The target is the UPF0102 protein JDV75_05285 from Corynebacterium.

Target sequence: MPIPTPAELGRAGEEAAAQHYTSKGGRILARNMSCFQGEIDLIVEAADGTVVFVEVKTRSTAWFGGIEAISPRKFARVKRAAAVWLAEYPAHSVRFDAVLVAPHAGHWSIECWEDIDRGAR

Starting antibody Fv, each chain numbered sequentially: VH: EVQLVQSGAEVKKPGSSVKVSCKASGYIPPVNFVSWVRQAPGQGLEWMGEIVRGSGDTYYAQKFQGRVTITADESTSTAYMELSSLRSEDTAVYYCARWQLPFGGSLQYWGQGTLVTVSS VL: NFMLTQPHSVSESPGKTVTISCTRSSGEIISNNVQWYQQRPGSAPTTVIYRADKRPSGVPDRFSGSIDSSSNSASLTISGLKTEDEADYYCQSQGDSEASMVFGGGTKLTVL

Co-folded model of the target and the binder:
């Protein structure tokens, strides 16, 4: 299957990432939330009520050996956007995840780094 | 305080469809859940599905997949549940319920219920 | 998904205390994921407990909830029973394999 346009690839990758969470009982609260301070690709409520702020990175091919989940600068933007969200929608528990999505043999390859603001993963 | 008011009772023939409305009053945050739960006579509560206002995503119980459609109208604060290909076993009271995010269940409100009777 | 199992019925005298159990069949029962509803005859359900042990505004403090991890169960406890407490009670959790809600079978409380 030929590689779709960058926009088509991004939308399909975001849907694959969303399905990763919904397959575990999560619910997508918002997609592509943005504000002046930053942006978040997905906001998810997990089955236990934890609110997960997700950065999705889509690539045209899978990559071995050292793909960075999210830069510190991009992560800071996600955290600022999350603070805007939490001012309106307070949560008792929050988590920040990064998800790498790439096409693989007619399916999506998904690598998920959970709870990335707690240091090394 | 939020109040949920549902449309009135309906009598339907097998094979037809029904669309139940659920209008909310009071303040509702832009991101919120609307769930639909039914109860057959003498039976327990059965979840049918929900819509998340905000993302627009819908989730349906597998039993109803393909027969149920849940929608919402932002301008009227009204959600709808449409059930198609009705059978006699679909006779039930249909409830809407709203959930406050981000707690997954705090400040839950229920509509009064809508009786749908399916008979020939 | 999992099942939530409740006793079919319980009864107790006015002024006494009753406990209604809700046992989860698989996966761990989690305090953030347990709700309790009261449904009086002819009426819509109302929430009496959410997130295992929290009461919505207007629910009397004689209603309480708890989790027992060793039996993988939640409990609704109603002390100082009143005749108005006679109702069906349902526990509920969010599902863990697809976005869903799971209800217990319901418990009929009779106040004798």
């Amino acid at each position: 299957m030929p590689i779709p346009t960058p926009a088509e690839l991004g939308r399909a990758g975001e849907e694959a990432a969303a399905q990763h969470y919904t397959s575990k009982g999560g619910r997508i609260l918002a997609r592509n939330m943005s504000c002046f301070q930053g942006e978040i690709d997905l906001i998810v409520e997990a089955a236990d009520g934890t609110v997960v702020f997700v950065e999705v990175k889509t690539r045209s091919t899978a990559w071995f050996g050292g793909i960075e989940a999210i830069s510190p600068r991009k992560f800071a933007r996600v955290k600022r956007a999350a603070a805007v969200w939490l001012a309106e929608y307070p949560a008792h528990s929050v988590r920040f995840d990064a998800v790498l999505v790439a096409p693989h043999a007619g399916h999506w390859s998904i690598e998920c780094w959970e709870d990335i603001d707690r240091g090394a993963r | 305080e939020v109040q949920l008011v549902q449309s009135g009772a309906e009598v339907k023939k097998p094979g037809s469809s029904v669309k139940v409305s659920c209008k909310a009053s009071g303040y509702i945050p832009p991101v919120n859940f609307v769930s639909w739960v039914r109860q057959a006579p003498g039976q327990g509560l059965e979840w049918m599905g929900e819509i998340v206002r905000g993302s627009g995503d819908t989730y349906y119980a597998q039993k109803f997949q393909g027969r149920v459609t849940i929608t919402a109208d932002e301008s009227t604060s009204t959600a709808y549940m449409e059930l198609s290909s009705l059978r006699s076993e679909d006779t039930a009271v249909y409830y809407c319920a709203r959930w406050q995010l981000p707690f997954g269940g705090s400040l839950q409100y229920w509509g009064q219920g809508t009786l749908v009777t399916v008979s020939s | 998904n999992f099942m939530l199992t409740q006793p079919h019925s319980v009864s107790e005298s006015p002024g006494k205390t009753v406990t209604i159990s809700c046992t989860r069949s698989s996966g761990e029962i989690i305090s953030n994921n347990v709700q309790w509803y009261q449904q009086r005859p002819g009426s819509a359900p109302t929430t009496v407990i959410y997130r295992a042990d929290k009461r919505p505004s207007g629910v009397p403090d004689r209603f309480s909830g708890s989790i027992d991890s060793s039996s993988n169960s939640a409990s609704l406890t109603i002390s100082g029973l009143k005749t108005e407490d006679e109702a069906d009670y349902y526990c509920q959790s969010q599902g863990d394999s697809e976005a869903s809600m799971v209800f217990g079978g319901g418990t009929k409380l009779t106040v004798l």

All structures and binding effects here are computed, and experiments might show otherwise.

## Mutant 1

The change is light-chain G95L, at a CDR-L3 glycine that grazes target K24, G25 and A47. Predicted binding is greatly improved relative to the starting design, and this mutant becomes the parent sequence.

Leucine only grazes the same residues, while heavy-chain E50 stops packing against target R27, and hydrogen bonds from heavy-chain G104 to target E45 and light-chain R51 to target H92 disappear. These contacts do not explain the gain; replacing a flexible glycine may steady the loop.

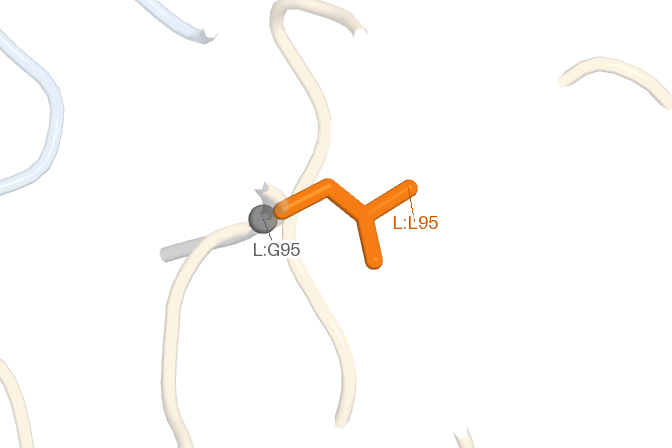
Light-chain G95L, with the old side chain gray, the new one orange and no target residue (blue in close-ups) near enough to draw. These views use one predicted model apiece and draw its polar contacts as dashes; the text goes by what most predictions agree on, which may be fewer bonds.

## Mutant 2

Heavy-chain P102L replaces a CDR-H3 proline whose backbone hydrogen-bonds to target H92. The model indicates that this severely weakens the interface, so the parent sequence is retained.

No reliable bound arrangement emerges. Leucine may be too bulky here, or may alter the loop shape that presents the backbone to the target.

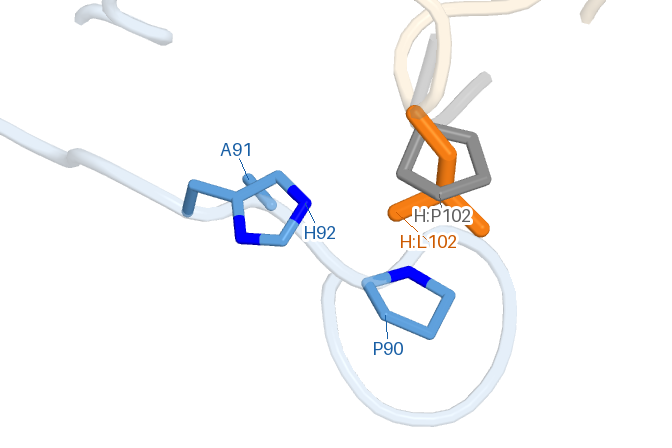
Heavy-chain P102L beside target P90, A91 and H92.

## Mutant 3

Heavy-chain D57E/P102Y is combined with light-chain N32S. Heavy-chain D57 forms a salt bridge with target R31, heavy-chain P102 bonds through its backbone to target H92, and light-chain N32 brushes target D48. With these changes, the predicted interaction is far weaker than that of the parent sequence, and none is kept.

The complex cannot be modelled with confidence. A bulky replacement for the proline echoes mutant 2, but the other changes may also contribute.

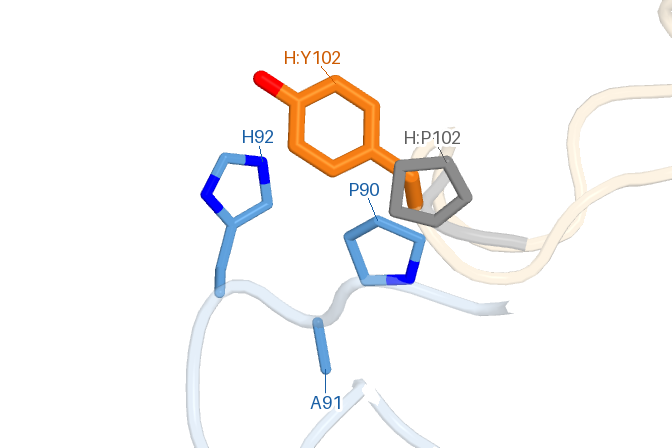
Heavy-chain P102Y with target P90, A91 and H92.

## Mutant 4

Heavy-chain V52N/G54A accompanies light-chain S100T. In CDR-H2, V52 rests against target L29 and G54 skims it, while light-chain S100 lightly contacts target R27. Computed affinity stands far below that of the parent sequence, which is retained.

The binder's placement is uncertain. A polar asparagine plausibly suits target L29 less than valine does, although its effect is not isolated.

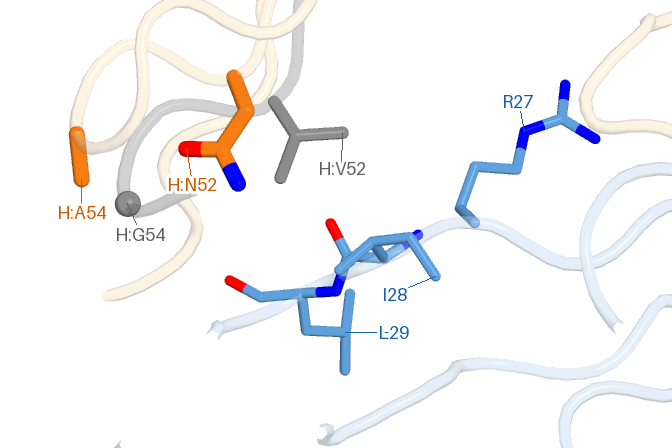
Heavy-chain V52N/G54A overlaid on the parent pose, with target R27, I28 and L29.

## Mutant 5

Heavy-chain Y59V replaces a CDR-H2 tyrosine that lies against target T22 and R27 and hydrogen-bonds to the backbone of target I28. The change is predicted to make the antibody bind much worse and is dropped.

Valine makes no lasting target contact. Heavy-chain W99 gains packing against target R27, but backbone hydrogen bonds from heavy-chain S55 to target L29 and light-chain A99 to target T22 are lost. The tyrosine's long ring and hydroxyl probably anchor this region in a way valine cannot.

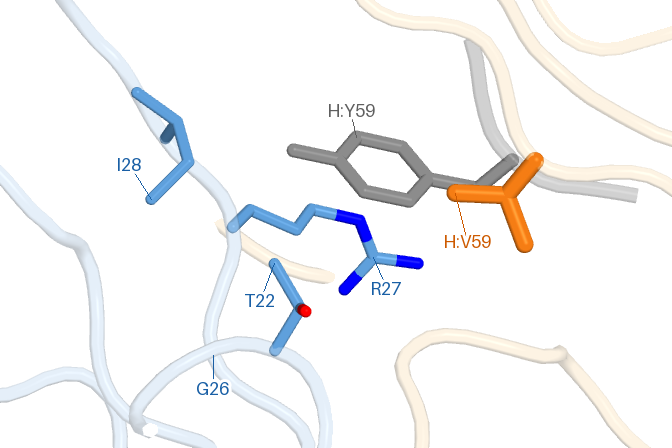
Heavy-chain Y59V with target T22, G26, R27 and I28.

## Mutant 6

Heavy-chain V52L lengthens the side chain that meets target L29. For this mutant, the predicted strength of binding shrinks sharply, and valine stays.

No dependable pose is obtained. Leucine is also hydrophobic, so the position appears to need valine's compact, beta-branched shape as well as its nonpolar character.

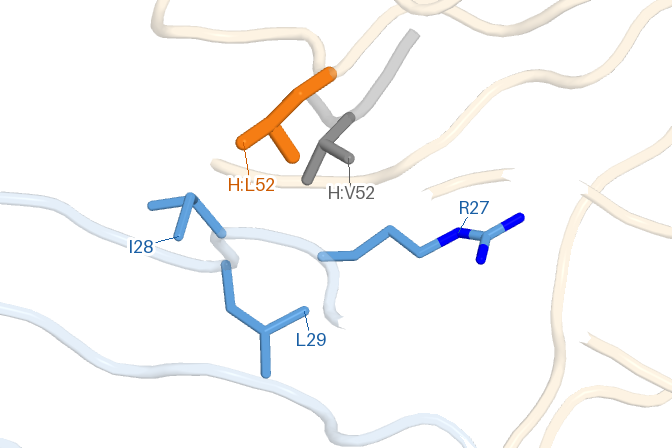
Heavy-chain V52L overlaid on the parent pose, near target R27, I28 and L29.

## Mutant 7

Heavy-chain F33L/Q100E is paired with light-chain L95S. Heavy-chain F33, in CDR-H1, packs against target R27 and L29; heavy-chain Q100, in CDR-H3, has no consistent target contact; and light-chain L95 grazes target K24, G25 and A47. Predicted binding is improved relative to the parent sequence, and all three changes are carried forward.

The new leucine only brushes target R27, the glutamate makes no stable contact, and the serine keeps the same glancing ones. At target R27, light-chain S100 gains a backbone hydrogen bond and light-chain A99 loses its packing. The residues around this arginine may settle more favorably, but no single change can be credited.

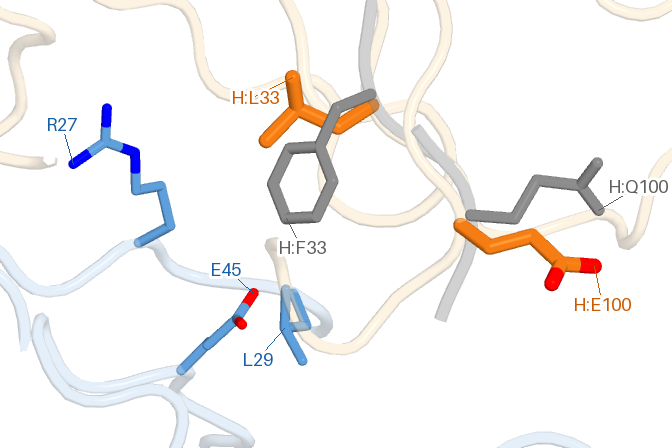
Heavy-chain F33L/Q100E with target R27, L29 and E45.

## Mutant 8

Heavy-chain L33Q replaces the leucine that now brushes target R27. According to the model, this greatly weakens the interface, and leucine is kept.

The mutant has no well-defined binding pose. Since phenylalanine and leucine are both accommodated, the position may need a nonpolar side chain, perhaps to support neighboring loops.

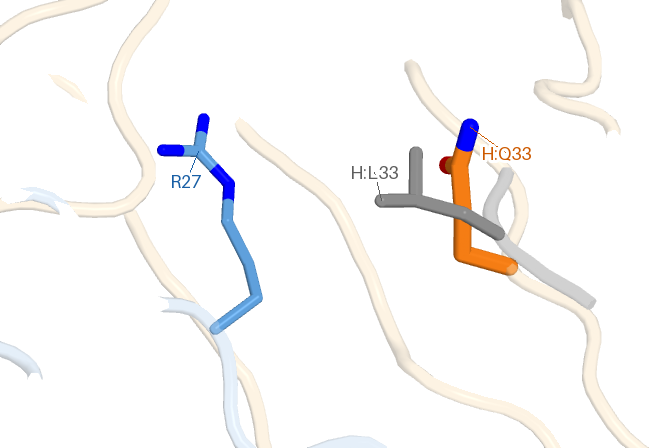
Heavy-chain L33Q overlaid on the parent pose, beside target R27.

## Mutant 9

Heavy-chain L33Y/Y59Q is joined by light-chain S95Q. The leucine skims target R27, the tyrosine engages target T22, R27 and I28, and the serine grazes target K24, G25 and A47. Carrying these changes, the binder is expected to interact far more weakly than the parent sequence, which remains in place.

New contacts cannot be assigned reliably. Loss of heavy-chain Y59 is a plausible cause given mutant 5, though the three effects are not separated.

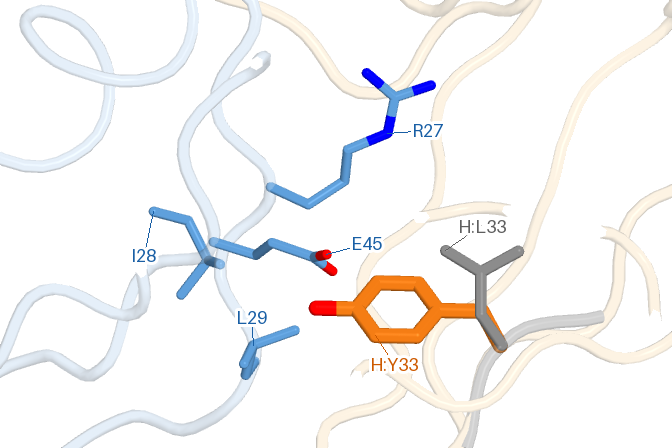
Heavy-chain L33Y overlaid on the parent pose, with target R27, I28, L29 and E45.

## Mutant 10

Light-chain S100R alters the CDR-L3 serine whose backbone hydrogen-bonds to target R27. Modelled affinity falls far below that of the parent sequence, and the change is discarded.

The model does not settle on a bound geometry. A long, positive side chain could both crowd and repel target R27.

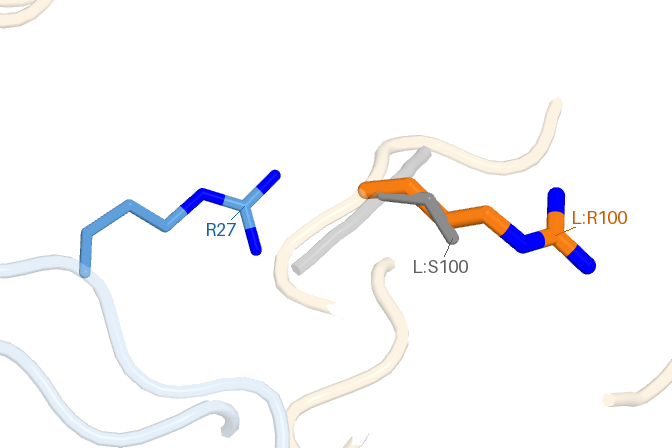
Light-chain S100R overlaid on the parent pose, next to target R27.

## Mutant 11

Heavy-chain V52M places methionine where valine meets target L29. The antibody is predicted to bind much worse, so the parent sequence stands.

Its pose is unresolved. Together with the leucine and asparagine mutants, this suggests a snug site suited to a short, branched hydrophobic residue.

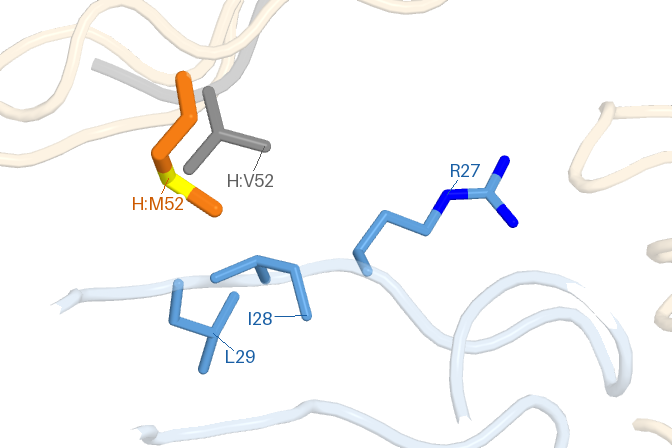
Heavy-chain V52M overlaid on the parent pose, with target R27, I28 and L29.

## Mutant 12

Heavy-chain L101I/P102N/F103G alters a stretch of CDR-H3. The leucine has no persistent target contact, the proline lies against target A91 and H92, and the phenylalanine against target E45. Predicted binding strength persists at about the same level, and the parent sequence is kept.

Isoleucine packs against target L29 and Y89, and asparagine against target V51 and A91. The asparagine and glycine backbones both hydrogen-bond to target E45. Heavy-chain V31 gains packing with target L29, as does light-chain A99 with target R27, but light-chain Q94 and S100 lose their hydrogen bonds to that arginine. Gains and losses may roughly cancel.

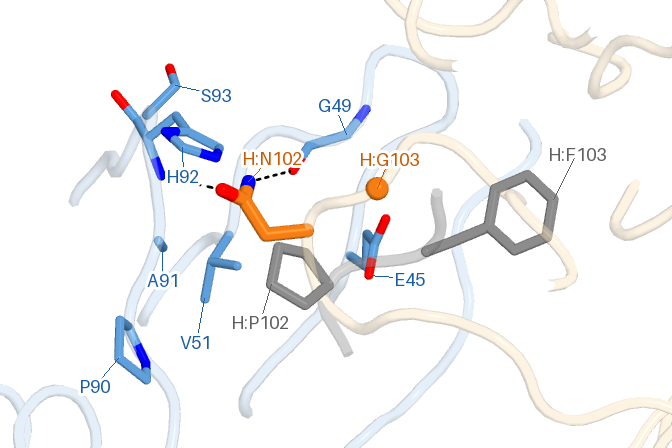
Heavy-chain P102N/F103G with target residues including E45, V51, A91 and H92.

## Mutant 13

Light-chain D96N neutralizes a CDR-L3 aspartate in marginal contact with target S23, K24, G25 and A47. Predicted binding is essentially unchanged relative to the parent sequence, and the change is not adopted.

Asparagine keeps those faint contacts, while light-chain S100 loses its backbone bond to target R27. The negative charge seems to contribute little, despite the nearby lysine.

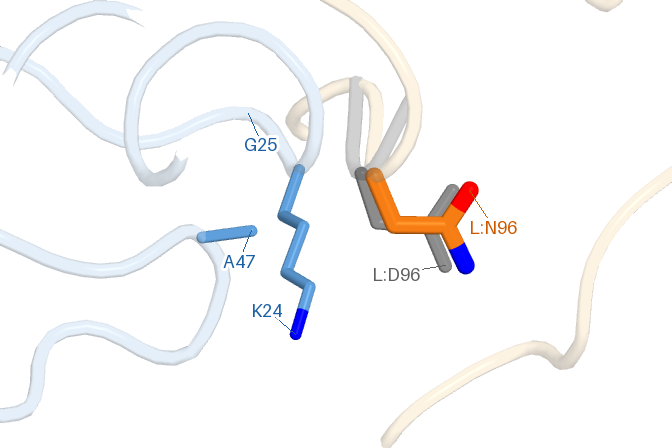
Light-chain D96N with target K24, G25 and A47.

## Mutant 14

Heavy-chain Y27Q/L101V is combined with light-chain S95V. The CDR-H1 tyrosine hydrogen-bonds to target E88, the leucine lacks a steady partner, and the serine grazes target K24, G25 and A47. The model leaves the interface about as strong as before, and the parent sequence continues.

Glutamine has no lasting contact, heavy-chain V101 packs against target L29 and Y89, and light-chain V95 remains peripheral. Hydrogen bonds from light-chain N33 to the target A47 backbone and light-chain Q94 to target R27 disappear. The added hydrophobic packing may offset the lost polar contacts.

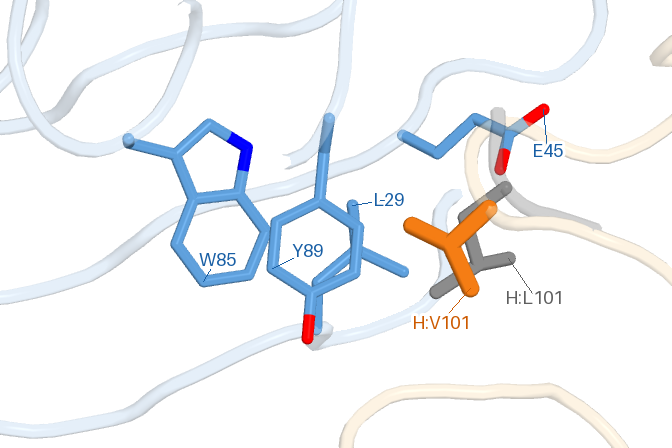
Heavy-chain L101V with target L29, E45, W85 and Y89.

## Mutant 15

Heavy-chain S55R accompanies light-chain E98R/S100G. Heavy-chain S55, in CDR-H2, sits against target I28 and A30 and hydrogen-bonds to the target backbone at I28 and L29. Light-chain E98 skims target T22 through G25 and R27, and light-chain S100 bonds through its backbone to target R27. The computed interaction is far weaker than that of the parent sequence, and the changes are rejected.

No trustworthy pose results. The added arginines may be repelled by target K24, R27 and R31, and one may disrupt the close backbone pairing of CDR-H2, but neither effect is isolated.

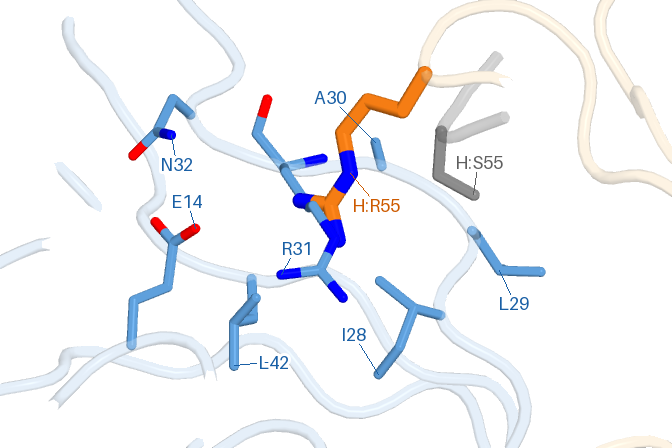
Heavy-chain S55R overlaid on the parent pose, with target residues including I28, L29, A30 and R31.

## Final design and target preferences

The best design is mutant 7, which differs from the start by heavy-chain F33L/Q100E and light-chain G95S. Its interface is modelled confidently, and its predicted binding is far better than that of the starting design.

Final sequence: VH: EVQLVQSGAEVKKPGSSVKVSCKASGYIPPVNLVSWVRQAPGQGLEWMGEIVRGSGDTYYAQKFQGRVTITADESTSTAYMELSSLRSEDTAVYYCARWELPFGGSLQYWGQGTLVTVSS VL: NFMLTQPHSVSESPGKTVTISCTRSSGEIISNNVQWYQQRPGSAPTTVIYRADKRPSGVPDRFSGSIDSSSNSASLTISGLKTEDEADYYCQSQSDSEASMVFGGGTKLTVL

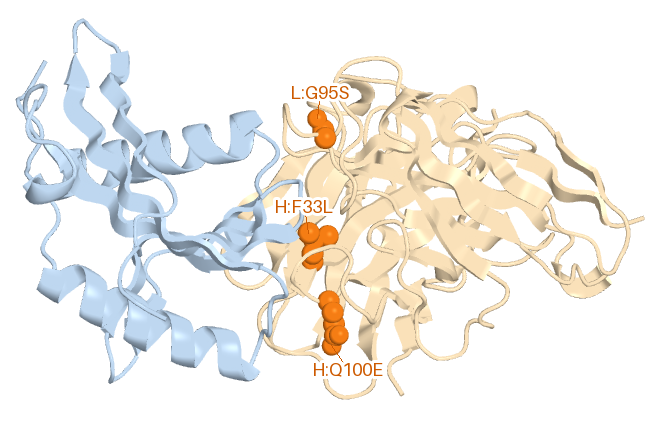
The final complex, with the target pale blue, the binder pale orange and side chains that differ from the start as orange spheres.

The predictions favor a close fit along target R27 to R31. On the heavy chain, this means acidic E50 and D57 opposite the two arginines, compact V52 against target L29, small S55 pairing with the target backbone, and Y59 supplying both a ring and a hydroxyl. Light-chain Q94 and S100 add hydrogen bonds to target R27, while heavy-chain P29 and V31 cover the aromatic patch of target W85 and Y89.

They also favor a nonpolar residue at heavy-chain 33, and leucine or serine over glycine at light-chain 95. Light-chain 96 tolerates losing its charge, and heavy-chain 27 and 101 to 103 accept some combined changes. The predictions argue against enlarging heavy-chain V52, shortening heavy-chain Y59, placing bulky residues at heavy-chain 102, or adding arginine beside target R27.